# Mutations in a minibinder against an Rrf2 family regulator

The target is an Rrf2 family transcriptional regulator from Erysipelothrix sp.

Target sequence: MKLSSKTRYGLACCLYLATTHEKVAVQQLSKDLELSPLYLQQVMSALKNGQIVNSTKGSSGGYELAREASEITLYDCLFTLEPSLFDTTESATNNPDYQYILDKHVFTPLKTNLEESTKSLTLAQLSTKLKEHQSEALMFYI

Starting binder sequence: HLTAAEILEQLIQAVRSARSDSEIIEAVDEAGFEILANGLDESVAKRLFDLRDRYARDAQRGTADVDDVLAEIESLLRAVENQ

The predicted pose of the binder on its target:
Amino acid sequence: MKLSSKTRYGLACCLYLATTHEKVAVQQLSKDLELSPLYLQQVMSALKNGQIVNSTKGSSGGYELAREASEITLYDCLFTLEPSLFDTTESATNNPDYQYILDKHVFTPLKTNLEESTKSLTLAQLSTKLKEHQSEALMFYI
Amino acid sequence: HLTAAEILEQLIQAVRSARSDSEIIEAVDEAGFEILANGLDESVAKRLFDLRDRYARDAQRGTADVDDVLAEIESLLRAVENQ
């Protein structure tokens, strides 16, 4: 599976916002994530349409999570950024018996497993994992 | 390290092979993001995002025309090749 660049960088934006706990201006996001303001505008527009992010207009405007990080799952982010990941119909054959067996035992279980695993992981948990990782890295330099 | 021309050529192939309006919208959208991810001309990305939005509106109204999308991408490719 290869996720689009929008999805990969969009997930980085979600993690950034989950970690900062504050509204963040586009220029600060652009600096810290090394993404152009246009790129961020487009990603945030997608995330806003999916109710992951809220925006405030104006010179003091910015972006923040629309809900608590503990209420936003990886599934919510992926469904917003790459909906085709979950919405694909898998046609394999014109033989209905073969198609039925493949649907029941291959395609549906794969989709269900992906949905379950991504719904079990929140942005808050990802933020915690990031903080743990950063703490471990610092211990190697002390 | 892809050039804008290479991204636009790949987009043309993706649009030609697309099976739905959703696949076309996603292909154009991804190409715009790939332009920016490679640090290329932002005006190309902006035109791709504008094309994405127009096609999405036309698809919702049942008036989308894939040939119009291809013609605009080809026009953009020619513009990039002349820079």
């Amino acid at each position: 599976m290869k996720l689009s660049s929008k999805t990969r960088y969009g997930l980085a934006c979600c993690l950034y916002l989950a970690t900062t706990h504050e509204k963040v201006a586009v220029q600060q996001l652009s600096k810290d994530l090394e993404l152009s303001p246009l790129y961020l505008q487009q990603v945030m527009s997608a995330l806003k349409n999916g109710q992951i992010v809220n925006s405030t207009k104006g010179s003091s405007g910015g972006y923040e999570l629309a809900r608590e990080a503990s209420e936003i799952t990886l599934y919510d982010c992926l469904f917003t950024l790459e909906p085709s990941l979950f919405d694909t119909t898998e046609s394999a054959t014109n033989n209905p018996d073969y198609q039925y067996i493949l649907d029941k035992h291959v395609f549906t279980p794969l989709k269900t497993n992906l949905e379950e695993s991504t719904k079990s992981l929140t942005l808050a948990q990802l933020s915690t994992k990031l903080k743990e990782h950063q703490s471990e890295a610092l211990m190697f330099y002390i | 390290h892809l050039t804008a021309a290479e991204i636009l050529e790949q987009l043309i192939q993706a649009v030609r092979s697309a099976r739905s309006d959703s696949e076309i919208i996603e292909a154009v959208d991804e190409a715009g993001f790939e332009i920016l991810a490679n640090g290329l001309d932002e005006s190309v990305a902006k035109r791709l995002f504008d094309l994405r939005d127009r096609y999405a509106r036309d698809a919702q109204r049942g008036t989308a025309d894939v040939d119009d999308v291809l013609a605009e991408i080809e026009s953009l490719l020619r513009a990039v090749e002349n820079q």

Every structure and binding outcome described here comes from prediction, and none has been measured.

## E34H + K46V + F49S

The variant E34H + K46V + F49S has lower predicted affinity than the starting design, which is retained. In the starting binder, Phe49 on helix 3 packs against target Gln42, while Glu34 on helix 2 and Lys46 on helix 3 only graze target Ser5 and Leu38, respectively. The variant cannot be placed reliably on the target. Trading the aromatic ring for a small polar serine is a plausible cause, though the mutations are not separated.

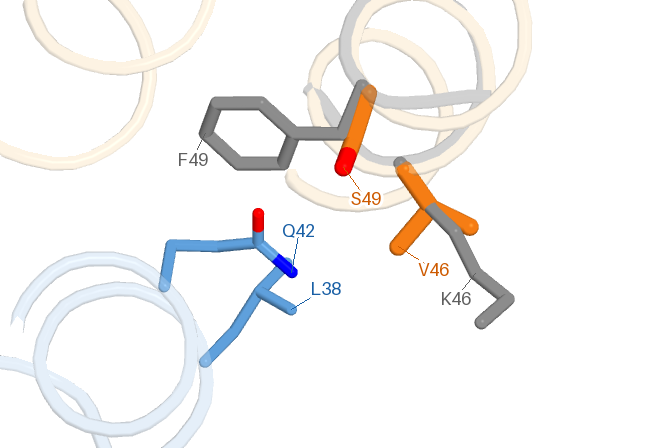
F49S and K46V near target Leu38 and Gln42, with the variant laid onto the earlier pose, old side chains in gray, new ones in orange and target residues in blue. Here and below, any dashes link polar atoms that lie close in one sampled model; some don't hold up in repeat predictions, and the text doesn't count them.

## E30D + A37L + K46R

Predicted affinity is higher with E30D + A37L + K46R, and all three mutations are carried forward. On binder helix 2, Ala37 scarcely reaches target Tyr9 and Tyr39, whereas the larger leucine packs against Tyr9. Binder Arg46 makes fuller contact with target Leu38, and the shorter Asp30 draws back from target Ser4. Added nonpolar packing may account for the gain, but no single mutation can be credited.

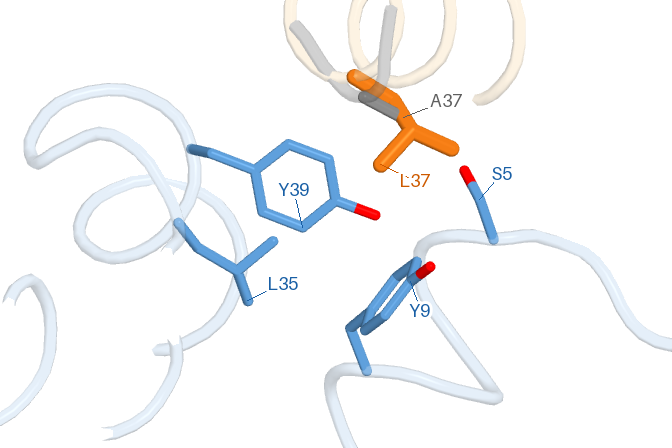
A37L beside target Ser5, Tyr9, Leu35 and Tyr39.

## F49L

F49L alone gives much lower predicted affinity than the best design so far. Binder Phe49 rests against target Gln42, and with leucine there, no dependable binding arrangement emerges. Because leucine is also hydrophobic, the result suggests that the size or flat face of the ring matters.

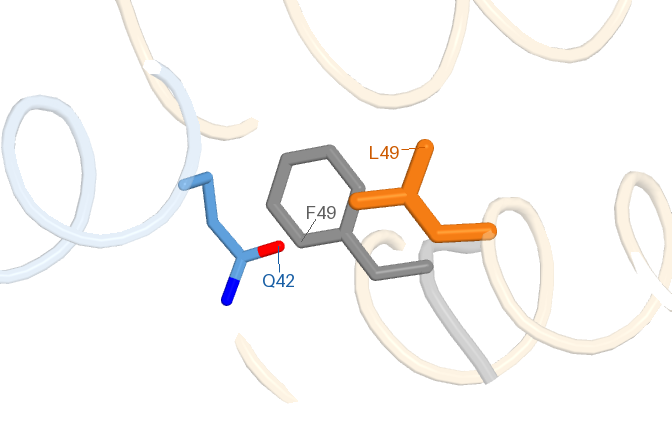
F49L next to target Gln42.

## D29A + F33Y

With D29A + F33Y, predicted affinity is far lower. On binder helix 2, Asp29 forms a salt bridge with target Lys6, and Phe33 sits among target Lys6, Tyr39, Gln42 and Val43. The variant's position on the target is uncertain. Alanine removes the charge pairing and tyrosine adds a hydroxyl to a closely surrounded ring, so either could contribute.

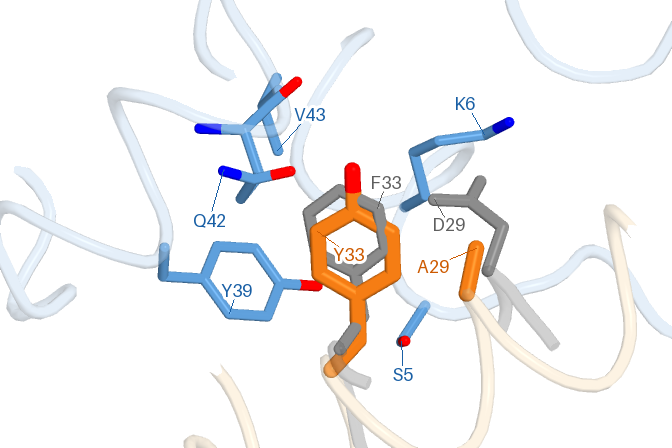
F33Y and D29A with target Lys6, Tyr39, Gln42 and Val43.

## S22T + I25V

S22T + I25V raises predicted affinity and becomes the best design so far. Neither of these helix 2 positions previously makes steady contact. Thr22, with its extra methyl group, now packs against target Pro83 and Ser84, while Val25 stays off the interface.

Elsewhere, binder Arg19 gains a salt bridge to target Glu90, and binder Glu26 and Leu36 gain packing against target Glu82 and Gln42, respectively. Binder Arg46 loses its packing against target Leu38, and binder Arg52 its hydrogen bond to target Gln42. A better fit around the start of helix 2 may outweigh those losses, although either mutation could be responsible.

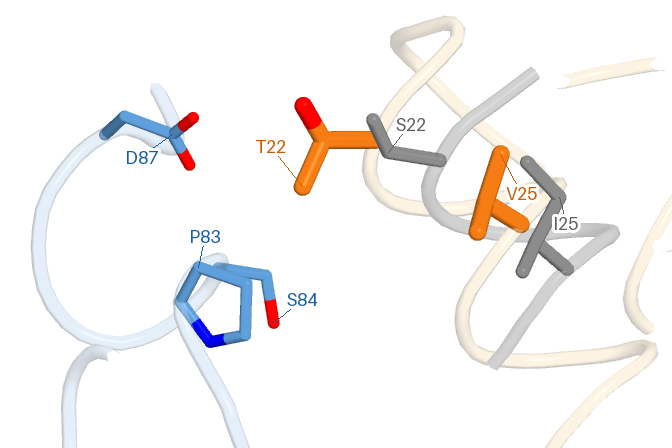
S22T and I25V with target Pro83, Ser84 and Asp87.

## E26F + D30Y + F33I

Predicted affinity falls steeply for E26F + D30Y + F33I. Binder Glu26 lies against target Glu82, Pro83 and Ser84, hydrogen bonding to both the backbone and side chain of Ser84, which a phenylalanine side chain cannot do. Tyr30 adds bulk where aspartate only brushes target Ser4 and Lys6, and Ile33 removes the ring beside target Tyr39. No reliable complex is obtained to distinguish these effects.

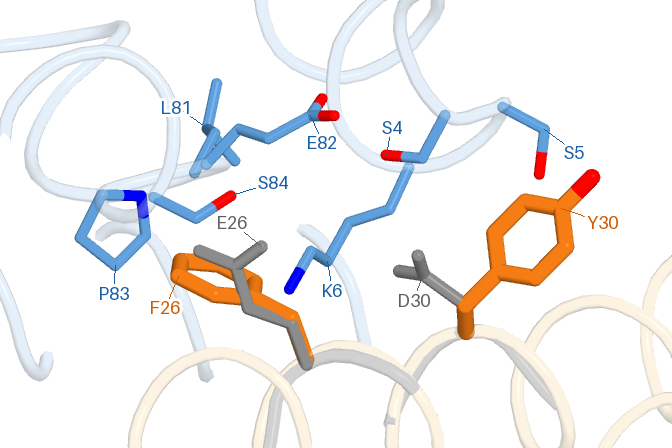
E26F and D30Y, laid onto the earlier pose, near target Ser4, Lys6, Glu82, Pro83 and Ser84.

## E23K + L36Y + L37Q

The combination E23K + L36Y + L37Q also has much lower predicted affinity. In the best design so far, Glu23 on helix 2 hydrogen bonds to target Thr88, Leu36 contacts target Leu38, Tyr39 and Gln42, and Leu37 contacts target Tyr9 and Tyr39. The variant has no well-defined pose. A bulkier ring and a polar amide may suit this largely hydrophobic patch poorly, and the charge reversal may add to the cost.

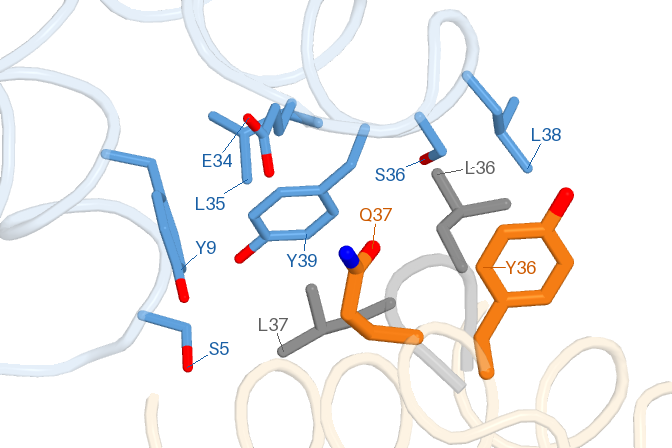
L37Q and L36Y near target Tyr9, Leu35, Leu38 and Tyr39.

## E23Q

On its own, E23Q lowers predicted affinity. The hydrogen bond from binder Glu23 to target Thr88 gives way to a glancing contact between Gln23 and target Asp87. Binder Arg19 loses its salt bridge to target Glu90, and binder Leu36 its packing against target Gln42, although binder Arg52 bonds to Gln42 again. The neutral amide may hold this end of helix 2 less well.

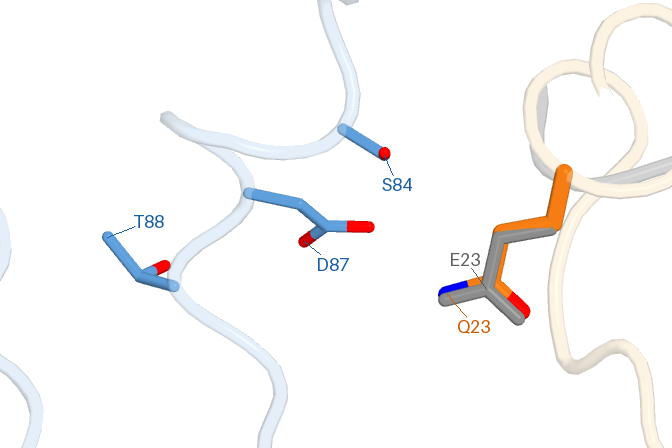
E23Q with target Ser84, Asp87 and Thr88.

## H1G + L2P

H1G + L2P yields higher predicted affinity, and both mutations are kept. These residues lie in the binder's N-terminal loop and make no steady target contact before or after. The only new interface feature is binder Asp30 approaching the like-charged target Glu82, which would ordinarily be unfavorable. The contacts do not explain the gain.

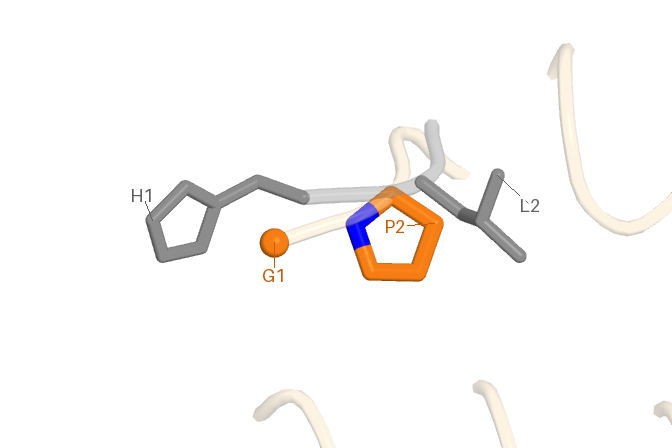
H1G and L2P, with no target residue close enough to draw.

## R19E + E23F + F33Y

Against the best design so far, R19E + E23F + F33Y has lower predicted affinity. Arg19, in a binder loop, pairs with target Glu90 and hydrogen bonds to the backbone of target Thr89. Glu19 does neither, as expected for an acid near another acid. Phe23 loses a faint contact with target Ser84, and binder Thr22 leaves target Pro83. Tyr33 keeps the ring's packing and adds a hydrogen bond to the backbone of target Gln42, so the cost may lie mainly with the other two mutations.

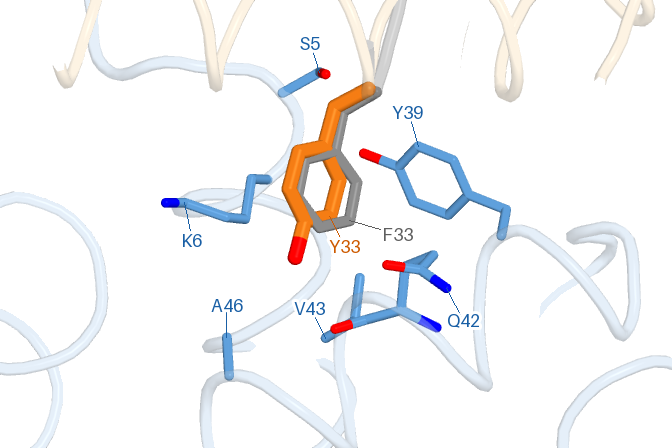
F33Y among target Lys6, Tyr39, Gln42, Val43 and Ala46.

## E23Q + D30E + D68E

Predicted affinity is lower for E23Q + D30E + D68E. The longer binder Glu30 exchanges proximity to target Glu82 for packing against target Ser4 and hydrogen bonds to target Ser5. Gln23 makes no steady contact, position 68 on helix 4 remains off the interface, and binder Glu26 loses its packing against target Pro83. Since E23Q is unfavorable alone, it may mask any benefit from Glu30.

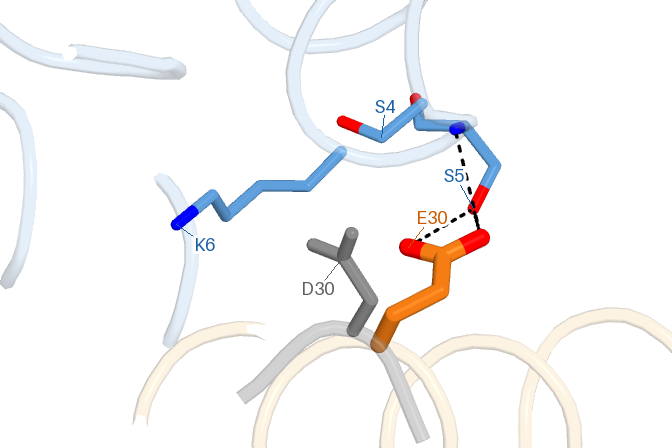
D30E beside target Ser4, Ser5 and Lys6.

## R19D + F33L

R19D + F33L reduces predicted affinity. Binder Asp19 gives up the arginine's bonds to target Thr89 and Glu90. Leu33 still packs against target Lys6, Tyr39 and Gln42 but no longer reaches Val43. Both losses are plausible causes, and added contacts from binder helix 3 to target Leu38 and Gln42 apparently do not compensate.

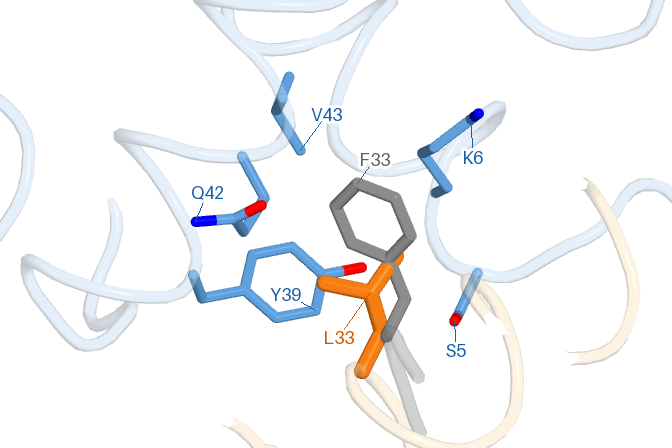
F33L with target Lys6, Tyr39, Gln42 and Val43.

## E26D + F33I

A large drop in predicted affinity follows E26D + F33I, and the binder has no convincing placement. Aspartate keeps the charge of binder Glu26 but may be too short to hydrogen bond to target Ser84. Branched isoleucine probably fills the space by target Tyr39 and Val43 less well than Phe33 does.

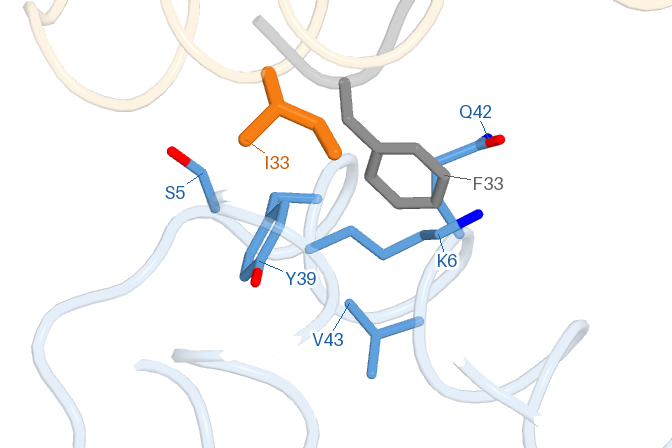
F33I near target Lys6, Tyr39, Gln42 and Val43.

## E34I + F49I

For E34I + F49I, predicted affinity is again far lower. In the best design so far, Glu34 hydrogen bonds to target Ser5 and Phe49 lies against target Gln42. Isoleucine offers neither a polar group nor a ring, and the variant's binding mode is unresolved. Given the F49L result, losing the ring could be sufficient.

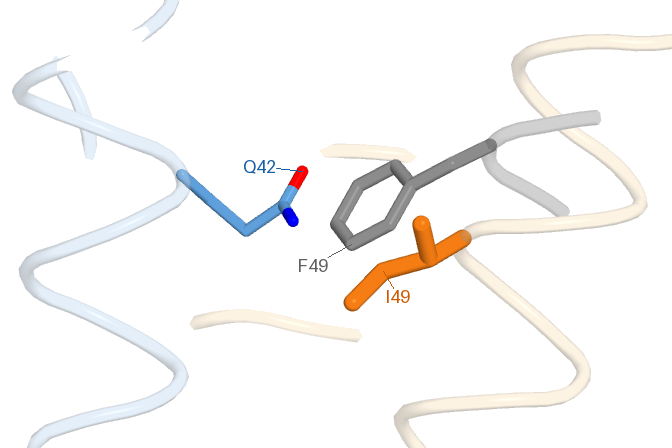
F49I beside target Gln42.

## E23Q with Gly1 and Pro2 in place

E23Q, now made in the design carrying H1G + L2P, gives lower predicted affinity. Here binder Glu23 only skims target Ser84, and Gln23 has no steady contact. Binder Arg46 and Arg52 regain their contacts with target Leu38 and Gln42. The repeated result supports a preference for glutamate, but so light a contact does not account for it.

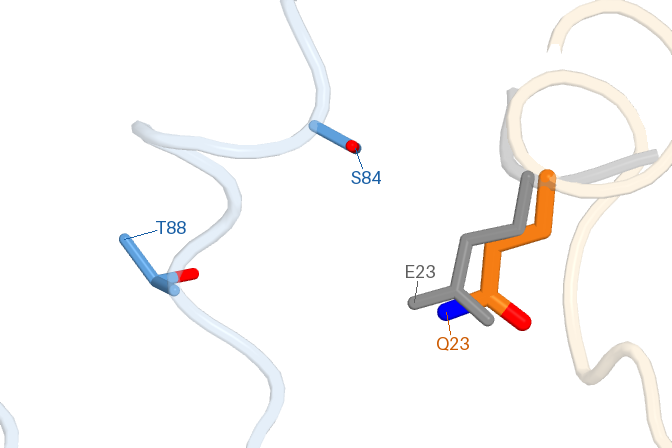
E23Q near target Ser84 and Thr88.

## D30A + F49V

D30A + F49V leaves predicted affinity much lower, with no trustworthy pose. Alanine removes a binder acid from the vicinity of target Glu82, which might be expected to help. Valine, however, is considerably smaller than the Phe49 that packs against target Gln42, making it the likelier cause in view of the other replacements there.

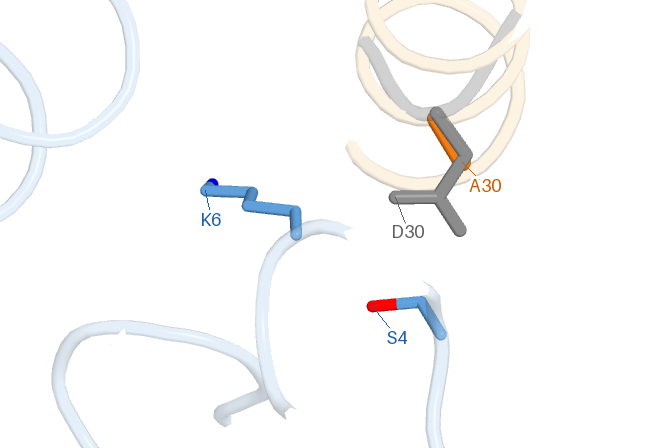
D30A with target Ser4 and Lys6.

## E26D + E34T

Predicted affinity declines with E26D + E34T. Both shorter side chains lose their partners: Asp26 no longer engages target Glu82, Pro83 or Ser84, and Thr34 lacks the hydrogen bond to target Ser5. The binder shifts, parting its Arg19 from target Glu90 and its Thr22 from target Pro83 while regaining helix 3 contacts. Glutamate's reach appears to matter at one or both positions.

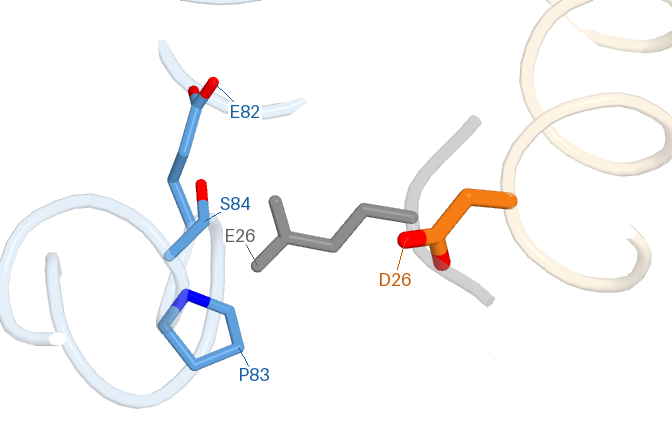
E26D near target Glu82, Pro83 and Ser84.

## D30S + F33Y + F49S

The variant D30S + F33Y + F49S has far lower predicted affinity, and its place on the target is unclear. It removes the binder acid near target Glu82 and alters both phenylalanines that contact target Gln42. Tyr33 preserves its packing in one earlier variant, whereas no replacement of Phe49 gives a reliable complex, so Ser49 is the leading suspect.

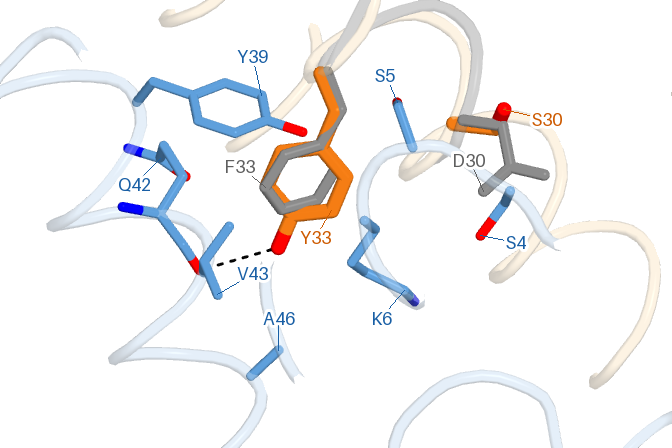
F33Y and D30S with target Ser4, Lys6, Tyr39, Gln42 and Val43.

## L11G

With L11G, predicted affinity is higher, and the mutation is kept. Position 11 on binder helix 1 makes no steady target contact as either residue. Binder Asp30 moves away from target Glu82, but that also happens in several variants with lower predicted affinity. The contacts therefore leave the gain unexplained, and glycine generally makes helices less stable.

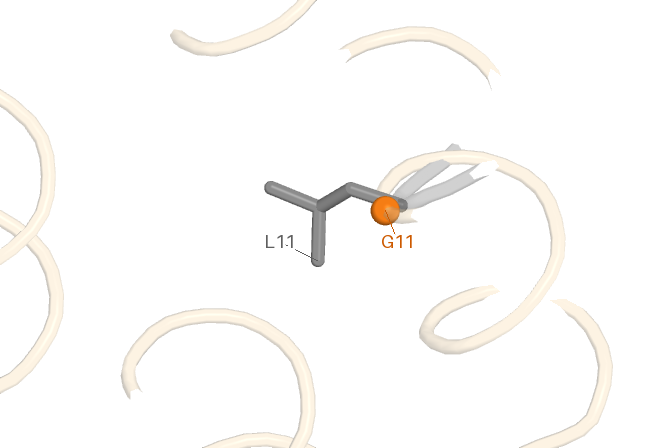
L11G, with no target residue near enough to show.

## The final design and what the target favors

The best design overall carries H1G + L2P + L11G + S22T + I25V + E30D + A37L + K46R. Its predicted affinity is far higher than that of the starting design, and its interface is modelled with confidence.

Final binder sequence: GPTAAEILEQGIQAVRSARSDTEIVEAVDDAGFEILLNGLDESVARRLFDLRDRYARDAQRGTADVDDVLAEIESLLRAVENQ

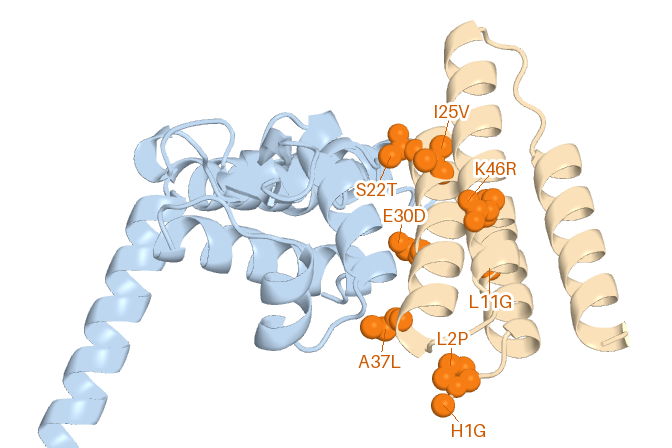
The whole final complex, with the target in pale blue, the binder in pale orange and side chains that differ from the start as orange spheres.

The predictions favor a binder that presents a hydrophobic face, mostly from helix 2, to target Tyr9, Leu38, Tyr39, Gln42 and Val43. Binder Phe33, Leu36 and Leu37 supply it, joined from helix 3 by Phe49 against target Gln42 and the side chain of Glu42 against target Leu38. The case for a ring is clearest at position 49, where even leucine alone sharply lowers predicted affinity. At position 33, no variant with tyrosine, leucine or isoleucine improves on phenylalanine, although each carries other mutations.

Around this face, the predictions favor complementary polar side chains on the binder: a positive Arg19 for target Glu90, a negative Asp29 for target Lys6, and long glutamates at 26 and 34 for target Ser84 and Ser5. Binder Thr22 adds compact packing against target Pro83 and Ser84, and glutamate is preferred to glutamine at 23. Changes to avoid, inferred mostly from combined mutations, are removing either aromatic ring, placing an acid at 19, shortening or neutralizing the bonding acids, and putting bulkier or polar residues in place of the interface leucines.